# Nanobody variants against a Puniceibacterium BLUF domain

The target was a BLUF domain-containing protein from Puniceibacterium.

Target sequence: MSHLRLIYASRPFGFDPGTLNGVLLDSRRCNLRDDITGALITRADLFLQLLEGPPDKVNAAYDRIRRDDRHIEIRELVRRDADTRLFAGWAMRDDPARSWLWSREELAAGALDTASESEVEAVFVRVWREALN

Starting nanobody, numbered sequentially along the chain: QVQLVESGGGSVQPGESLRLSCQASGRISSFQVMAWYRQAPGKQRELVARIFDASLTEYGDSAWGRFTISRDNTRNTVYLQMTSLNVEDTAVYYCNGLRVGRFNPDDIEDYWGRGTQVTVSS

All structures and binding effects were computed, not measured.

## 1. D53N+L56F

D53N+L56F was predicted to bind far more loosely than the starting reference. In CDR2, Asp53 had formed salt bridges with target Arg5 and Arg80, while Leu56 lay against target Glu121 and Val125. The variant had no reliable pose. Lost charge, added bulk or both may have been responsible.

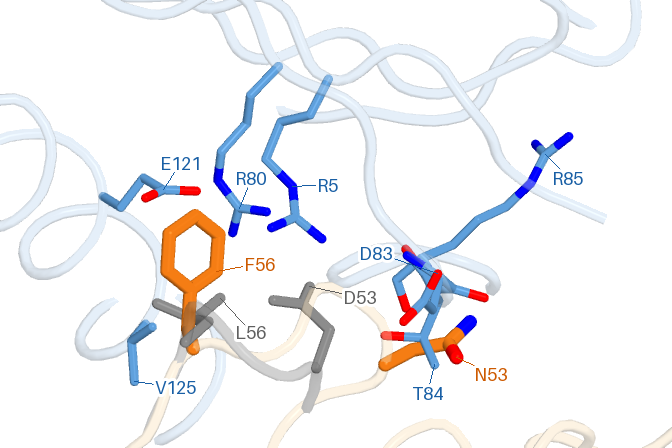
D53N+L56F overlaid on the reference pose near target Arg5, Arg80 and Val125, with old side chains gray, new ones orange and target residues blue. In every panel, a dashed line is a polar contact in that particular model; only those that persist from model to model count as bonds in the text.

## 2. F103L

F103L was strongly unfavorable for predicted binding. Phe103 in CDR3 had nestled among target Leu32, Asp35, Ile36, Thr37, Trp90 and Ala91, with a backbone hydrogen bond to Ala88. Leucine held no lasting contact, and binder Arg102 stopped packing against target Arg85. The site seemed to need the broad aromatic ring.

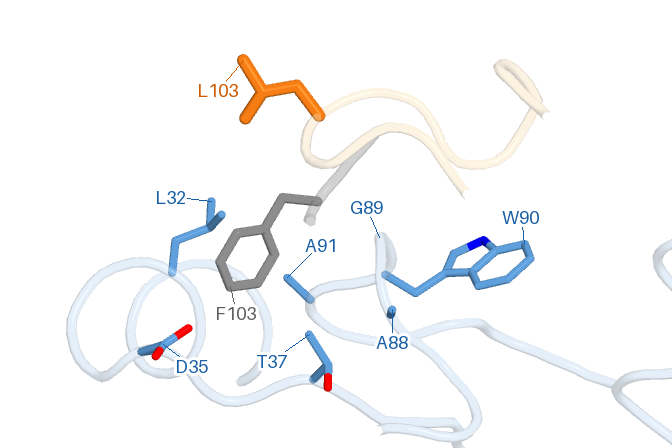
F103L beside target Leu32, Thr37 and Trp90.

## 3. E58W+P105E

E58W+P105E was expected to bind much less tightly than the reference. Glu58 in CDR2 had paired with target Arg129, and Pro105 in CDR3 had rested on target Gly89 and Trp90. The changes removed a complementary charge and put an acid at a nonpolar contact. No dependable pose emerged, and their effects could not be separated.

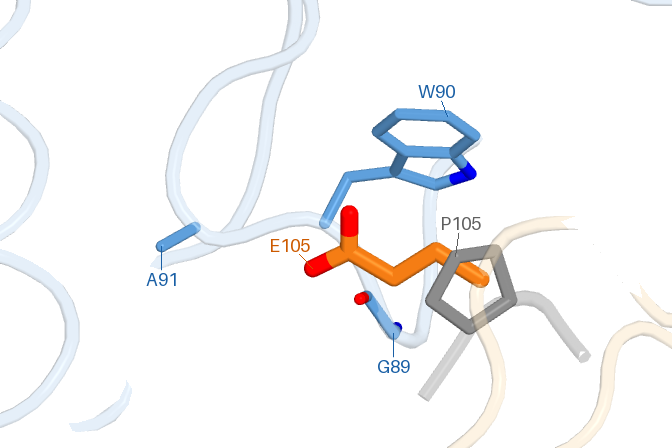
P105E beside target Gly89 and Trp90.

## 4. F31Q+V33W

Modelled binding was far weaker with F31Q+V33W. In CDR1, Phe31 had only grazed target Thr84, while Val33 packed against target Trp128. The variant could not be placed with confidence. Tryptophan may have crowded Trp128, though losing Phe31 could also have mattered.

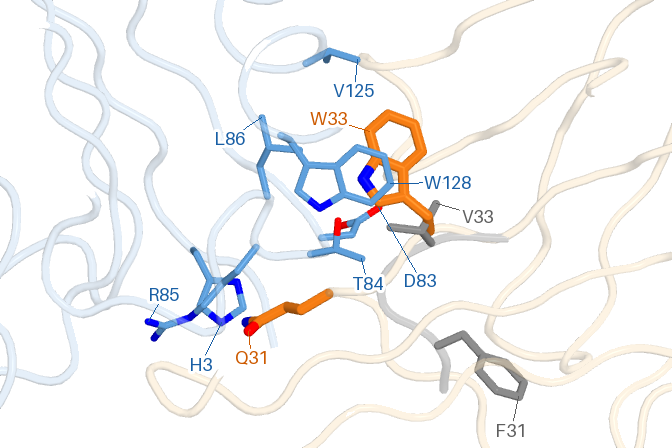
F31Q+V33W overlaid on the reference pose near target Thr84 and Trp128.

## 5. S29T

S29T was favorable for predicted binding and became the reference. Ser29 in CDR1 had made no stable contact, whereas threonine brushed target Asp83 and Thr84, perhaps helped by its extra methyl group. Binder Arg50 no longer sat close to target Arg129, possibly easing repulsion, although binder Leu56 lost contact with target Glu121.

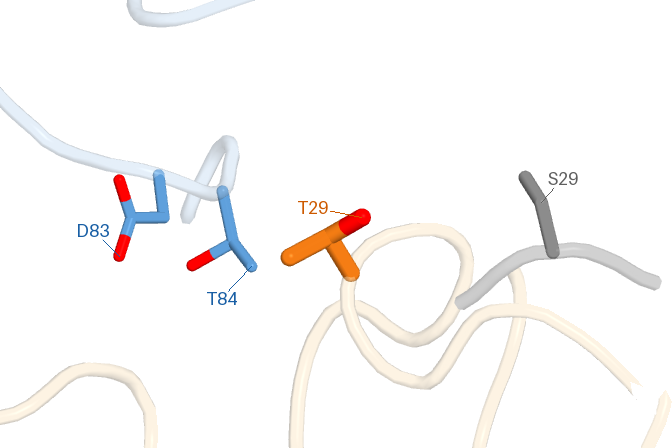
S29T near target Asp83 and Thr84, with the earlier binder overlaid on the new pose.

## 6. F103L

On the Thr29 background, F103L was expected to bind far less tightly than the reference. Leucine only skimmed target Leu32 and Gly89, giving up the ring's packing and the backbone bond to Ala88. Binder Arg102 lost its packing on target Arg85, and binder Asn104 its backbone bond to Gly89, suggesting that Phe103 held its neighbors in place.

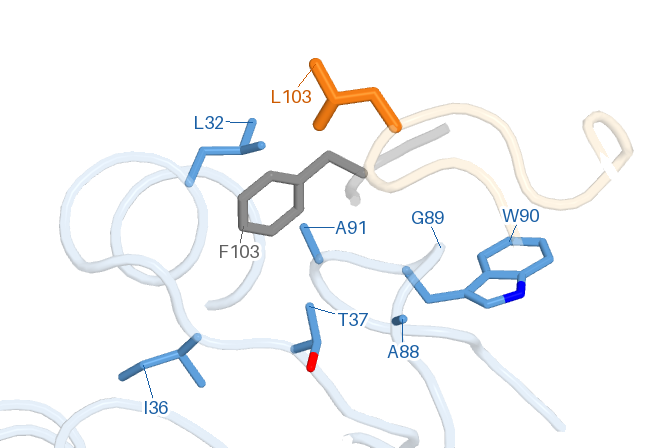
F103L near target Leu32, Gly89 and Trp90.

## 7. Q32W

Q32W was predicted to loosen binding sharply. Gln32 in CDR1 had hydrogen-bonded to the backbone of target Leu86 and packed against Ala88. Tryptophan lost that bond and made only glancing contacts along the target's Thr84–Trp90 loop and with Trp128. A well-placed polar group apparently mattered more than size.

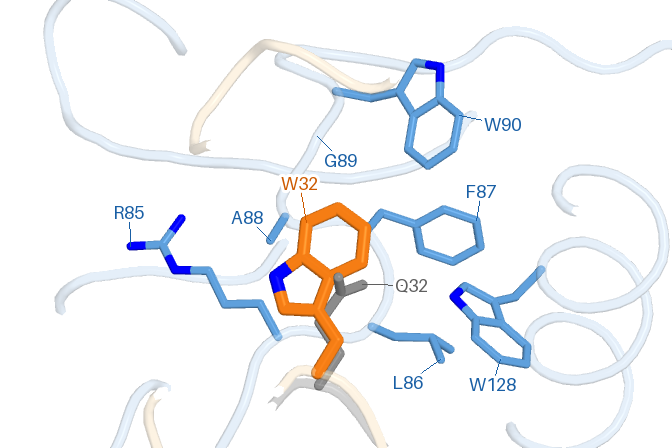
Q32W beside target Leu86, Ala88 and Trp128.

## 8. F31Y+L56R

F31Y+L56R was strongly unfavorable in the model. Phe31 had lightly touched target Thr84, and Leu56 had packed against Val125 on a target helix. No reliable pose was found. Arginine may have suited that nonpolar contact poorly, especially near the target's own arginines, but the tyrosine's effect was not separated.

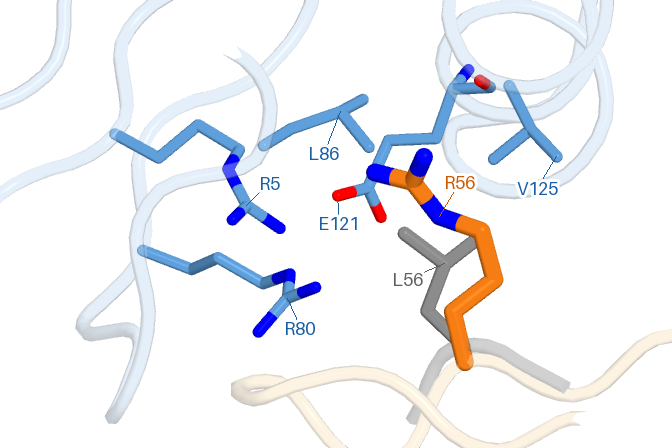
L56R overlaid on the reference pose near target Arg5, Arg80 and Val125.

## 9. V33S+S55E

V33S+S55E was expected to bind more tightly and became the reference. In CDR2, Ser55 had scarcely reached target Arg80, while glutamate packed against it and formed a salt bridge. Ser33 kept only a light touch on target Trp128.

Elsewhere, binder Leu56 regained target Glu121, framework Arg71 paired with target Asp83, and binder Val100 met target Ala88. The added charge pairing was a plausible cause, but neither change was tested alone.

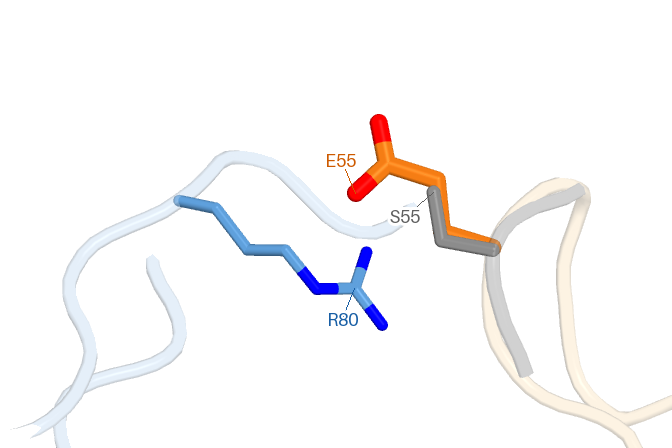
S55E beside target Arg80.

## 10. P105L

P105L was predicted to bind more loosely than the reference. Like proline, leucine rested on target Gly89 and Trp90, but binder Asn104 lost its backbone hydrogen bond to Gly89. Proline's rigidity may have kept CDR3 shaped for that bond.

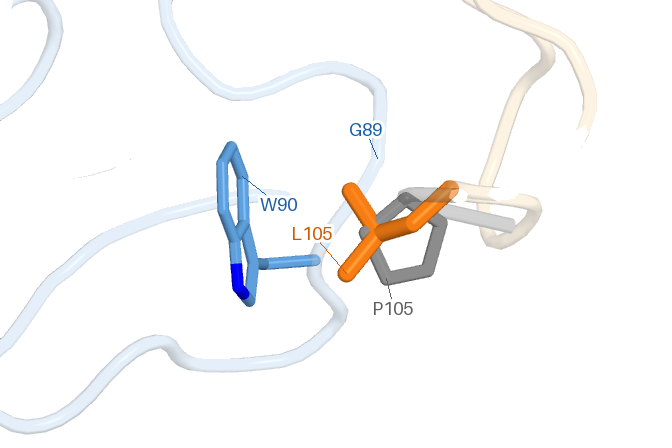
P105L beside target Gly89 and Trp90.

## 11. E58D

E58D was favorable for modelled binding and was carried forward. Glu58 had packed against target Val125 and formed a salt bridge with Arg129. Aspartate kept both and also packed against Arg129, so the shorter acid seemed to fit this helix more snugly.

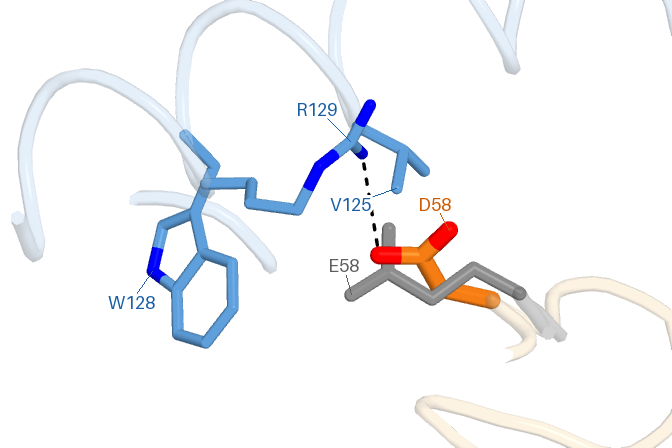
E58D beside target Val125 and Arg129.

## 12. F103I

Taken alone, F103I was expected to bind less tightly than the reference. Isoleucine merely grazed target Gly89, leaving the site that phenylalanine had filled. Binder Arg102 again lost its packing on target Arg85, and binder Asn104 its bond to Gly89. As with leucine, hydrophobicity alone appeared insufficient.

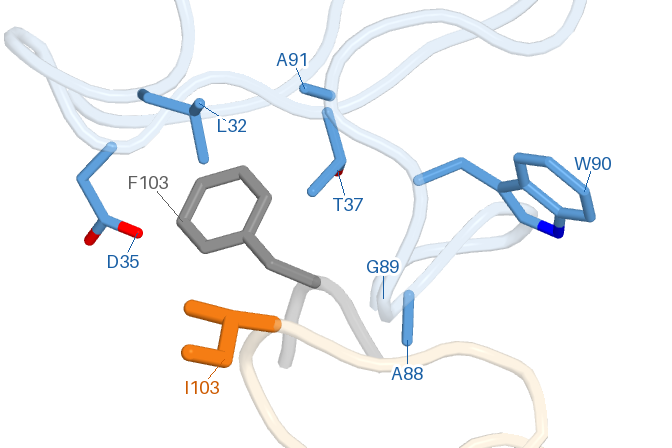
F103I near target Leu32, Gly89 and Trp90.

## 13. D58E+L98F

Predicted binding was weaker with D58E+L98F. Glu58 kept the salt bridge to target Arg129 but lost the packing there and on Val125. In CDR3, Phe98 retained leucine's contact with target Trp128 and reached Leu132. Binder Gln32 gained packing on target Leu86, while binder Val100 left Ala88. Reversing E58D probably contributed, leaving the effect of L98F uncertain.

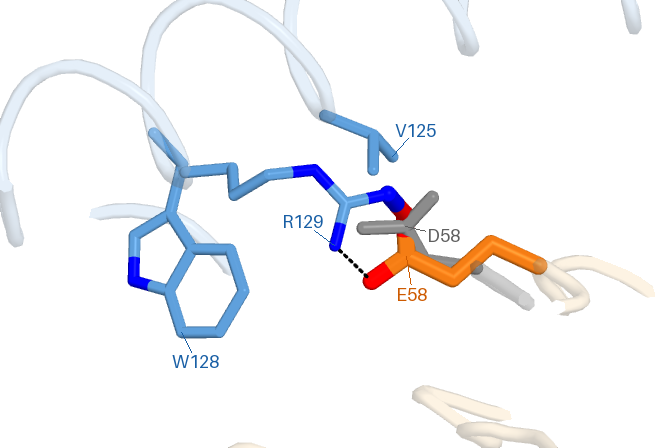
D58E beside target Val125 and Arg129.

## 14. S33G+P105N

S33G+P105N was strongly unfavorable for predicted binding. Glycine lost serine's faint contact with target Trp128, and binder Val100 lost target Ala88. Asn105 kept proline's packing on target Gly89 and Trp90 and added a backbone bond to Gly89. These contacts did not explain so large a drop, though both changes could have made the loops more flexible.

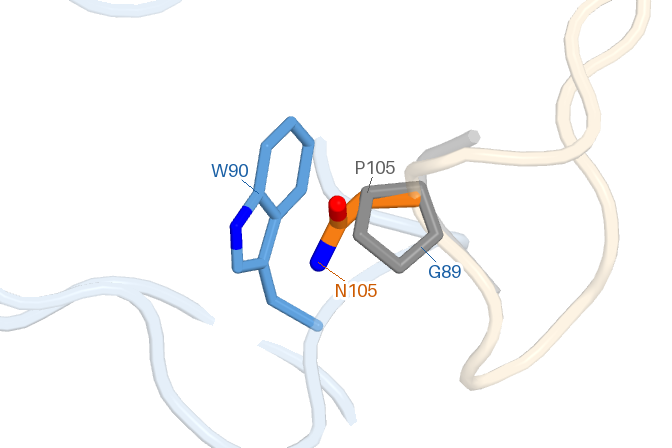
P105N beside target Gly89 and Trp90.

## 15. V100I

V100I was expected to bind about as tightly as the reference, and was not kept. Both side chains at this CDR3 position packed against target Ala88, and the extra carbon found no new partner.

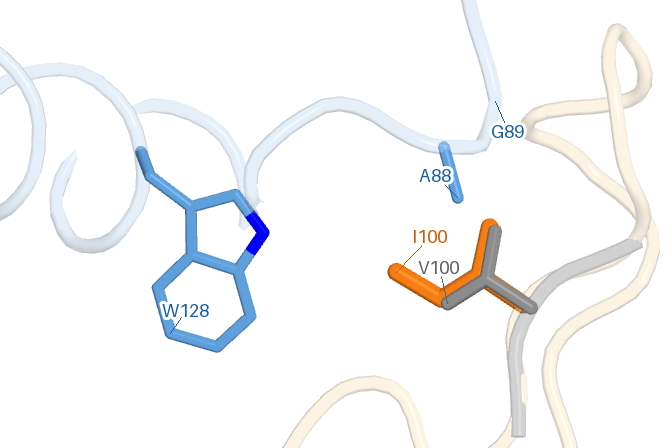
V100I near target Ala88 and Trp128.

## 16. D53Y+D58Y

D53Y+D58Y was predicted to bind far more loosely than the reference. Asp53 had paired with target Arg5 and Arg80, and Asp58 with target Arg129. Bulky, neutral tyrosines could not form those salt bridges, which may explain why no credible pose emerged.

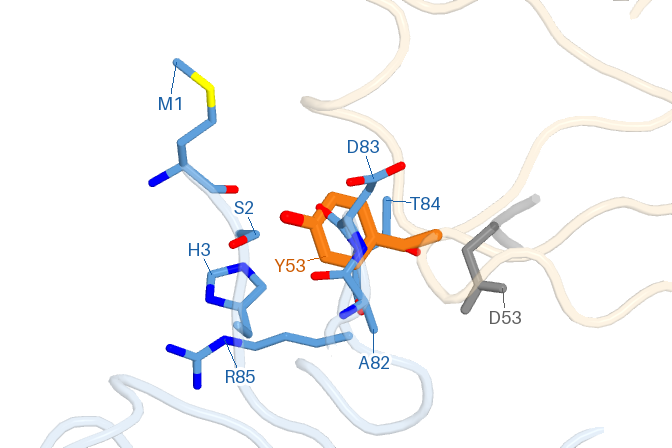
D53Y overlaid on the reference pose near target Asp83, Thr84 and Arg85.

## What the predictions favored

The best design carried S29T+V33S+S55E+E58D. It had a confidently modelled interface and was predicted to bind far better than the start.

Final sequence: QVQLVESGGGSVQPGESLRLSCQASGRITSFQSMAWYRQAPGKQRELVARIFDAELTDYGDSAWGRFTISRDNTRNTVYLQMTSLNVEDTAVYYCNGLRVGRFNPDDIEDYWGRGTQVTVSS

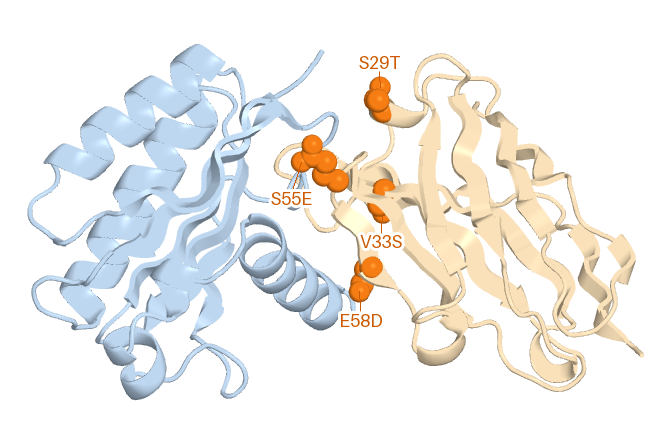
The final complex, with the target pale blue, the binder pale orange and side chains differing from the start as orange spheres.

The predictions favored acids in CDR2 facing the target's arginines: Asp53 at Arg5 and Arg80, Glu55 at Arg80, and the short Asp58 at Arg129. Nearby, binder Arg50, Phe52, Leu56 and Leu98 together covered the target helix bearing Val125 and Trp128.

In CDR3, they favored aromatic Phe103 between target Leu32 and Trp90, with rigid Pro105 beside Asn104's backbone bond to target Gly89. Binder Arg102 paired with target Asp35, and position 100 accepted valine or isoleucine. Along the target loop from Asp83 to Leu86, the favored partners were small Thr29, hydrogen-bonding Gln32, and framework Arg71 and Asn73.

The clearest single changes to avoid were leucine or isoleucine at 103, tryptophan at 32 and leucine at 105. Removing the CDR2 acids, replacing Phe31 or Leu56, and placing tryptophan or glycine at 33 also accompanied large predicted losses, but were only tested in pairs.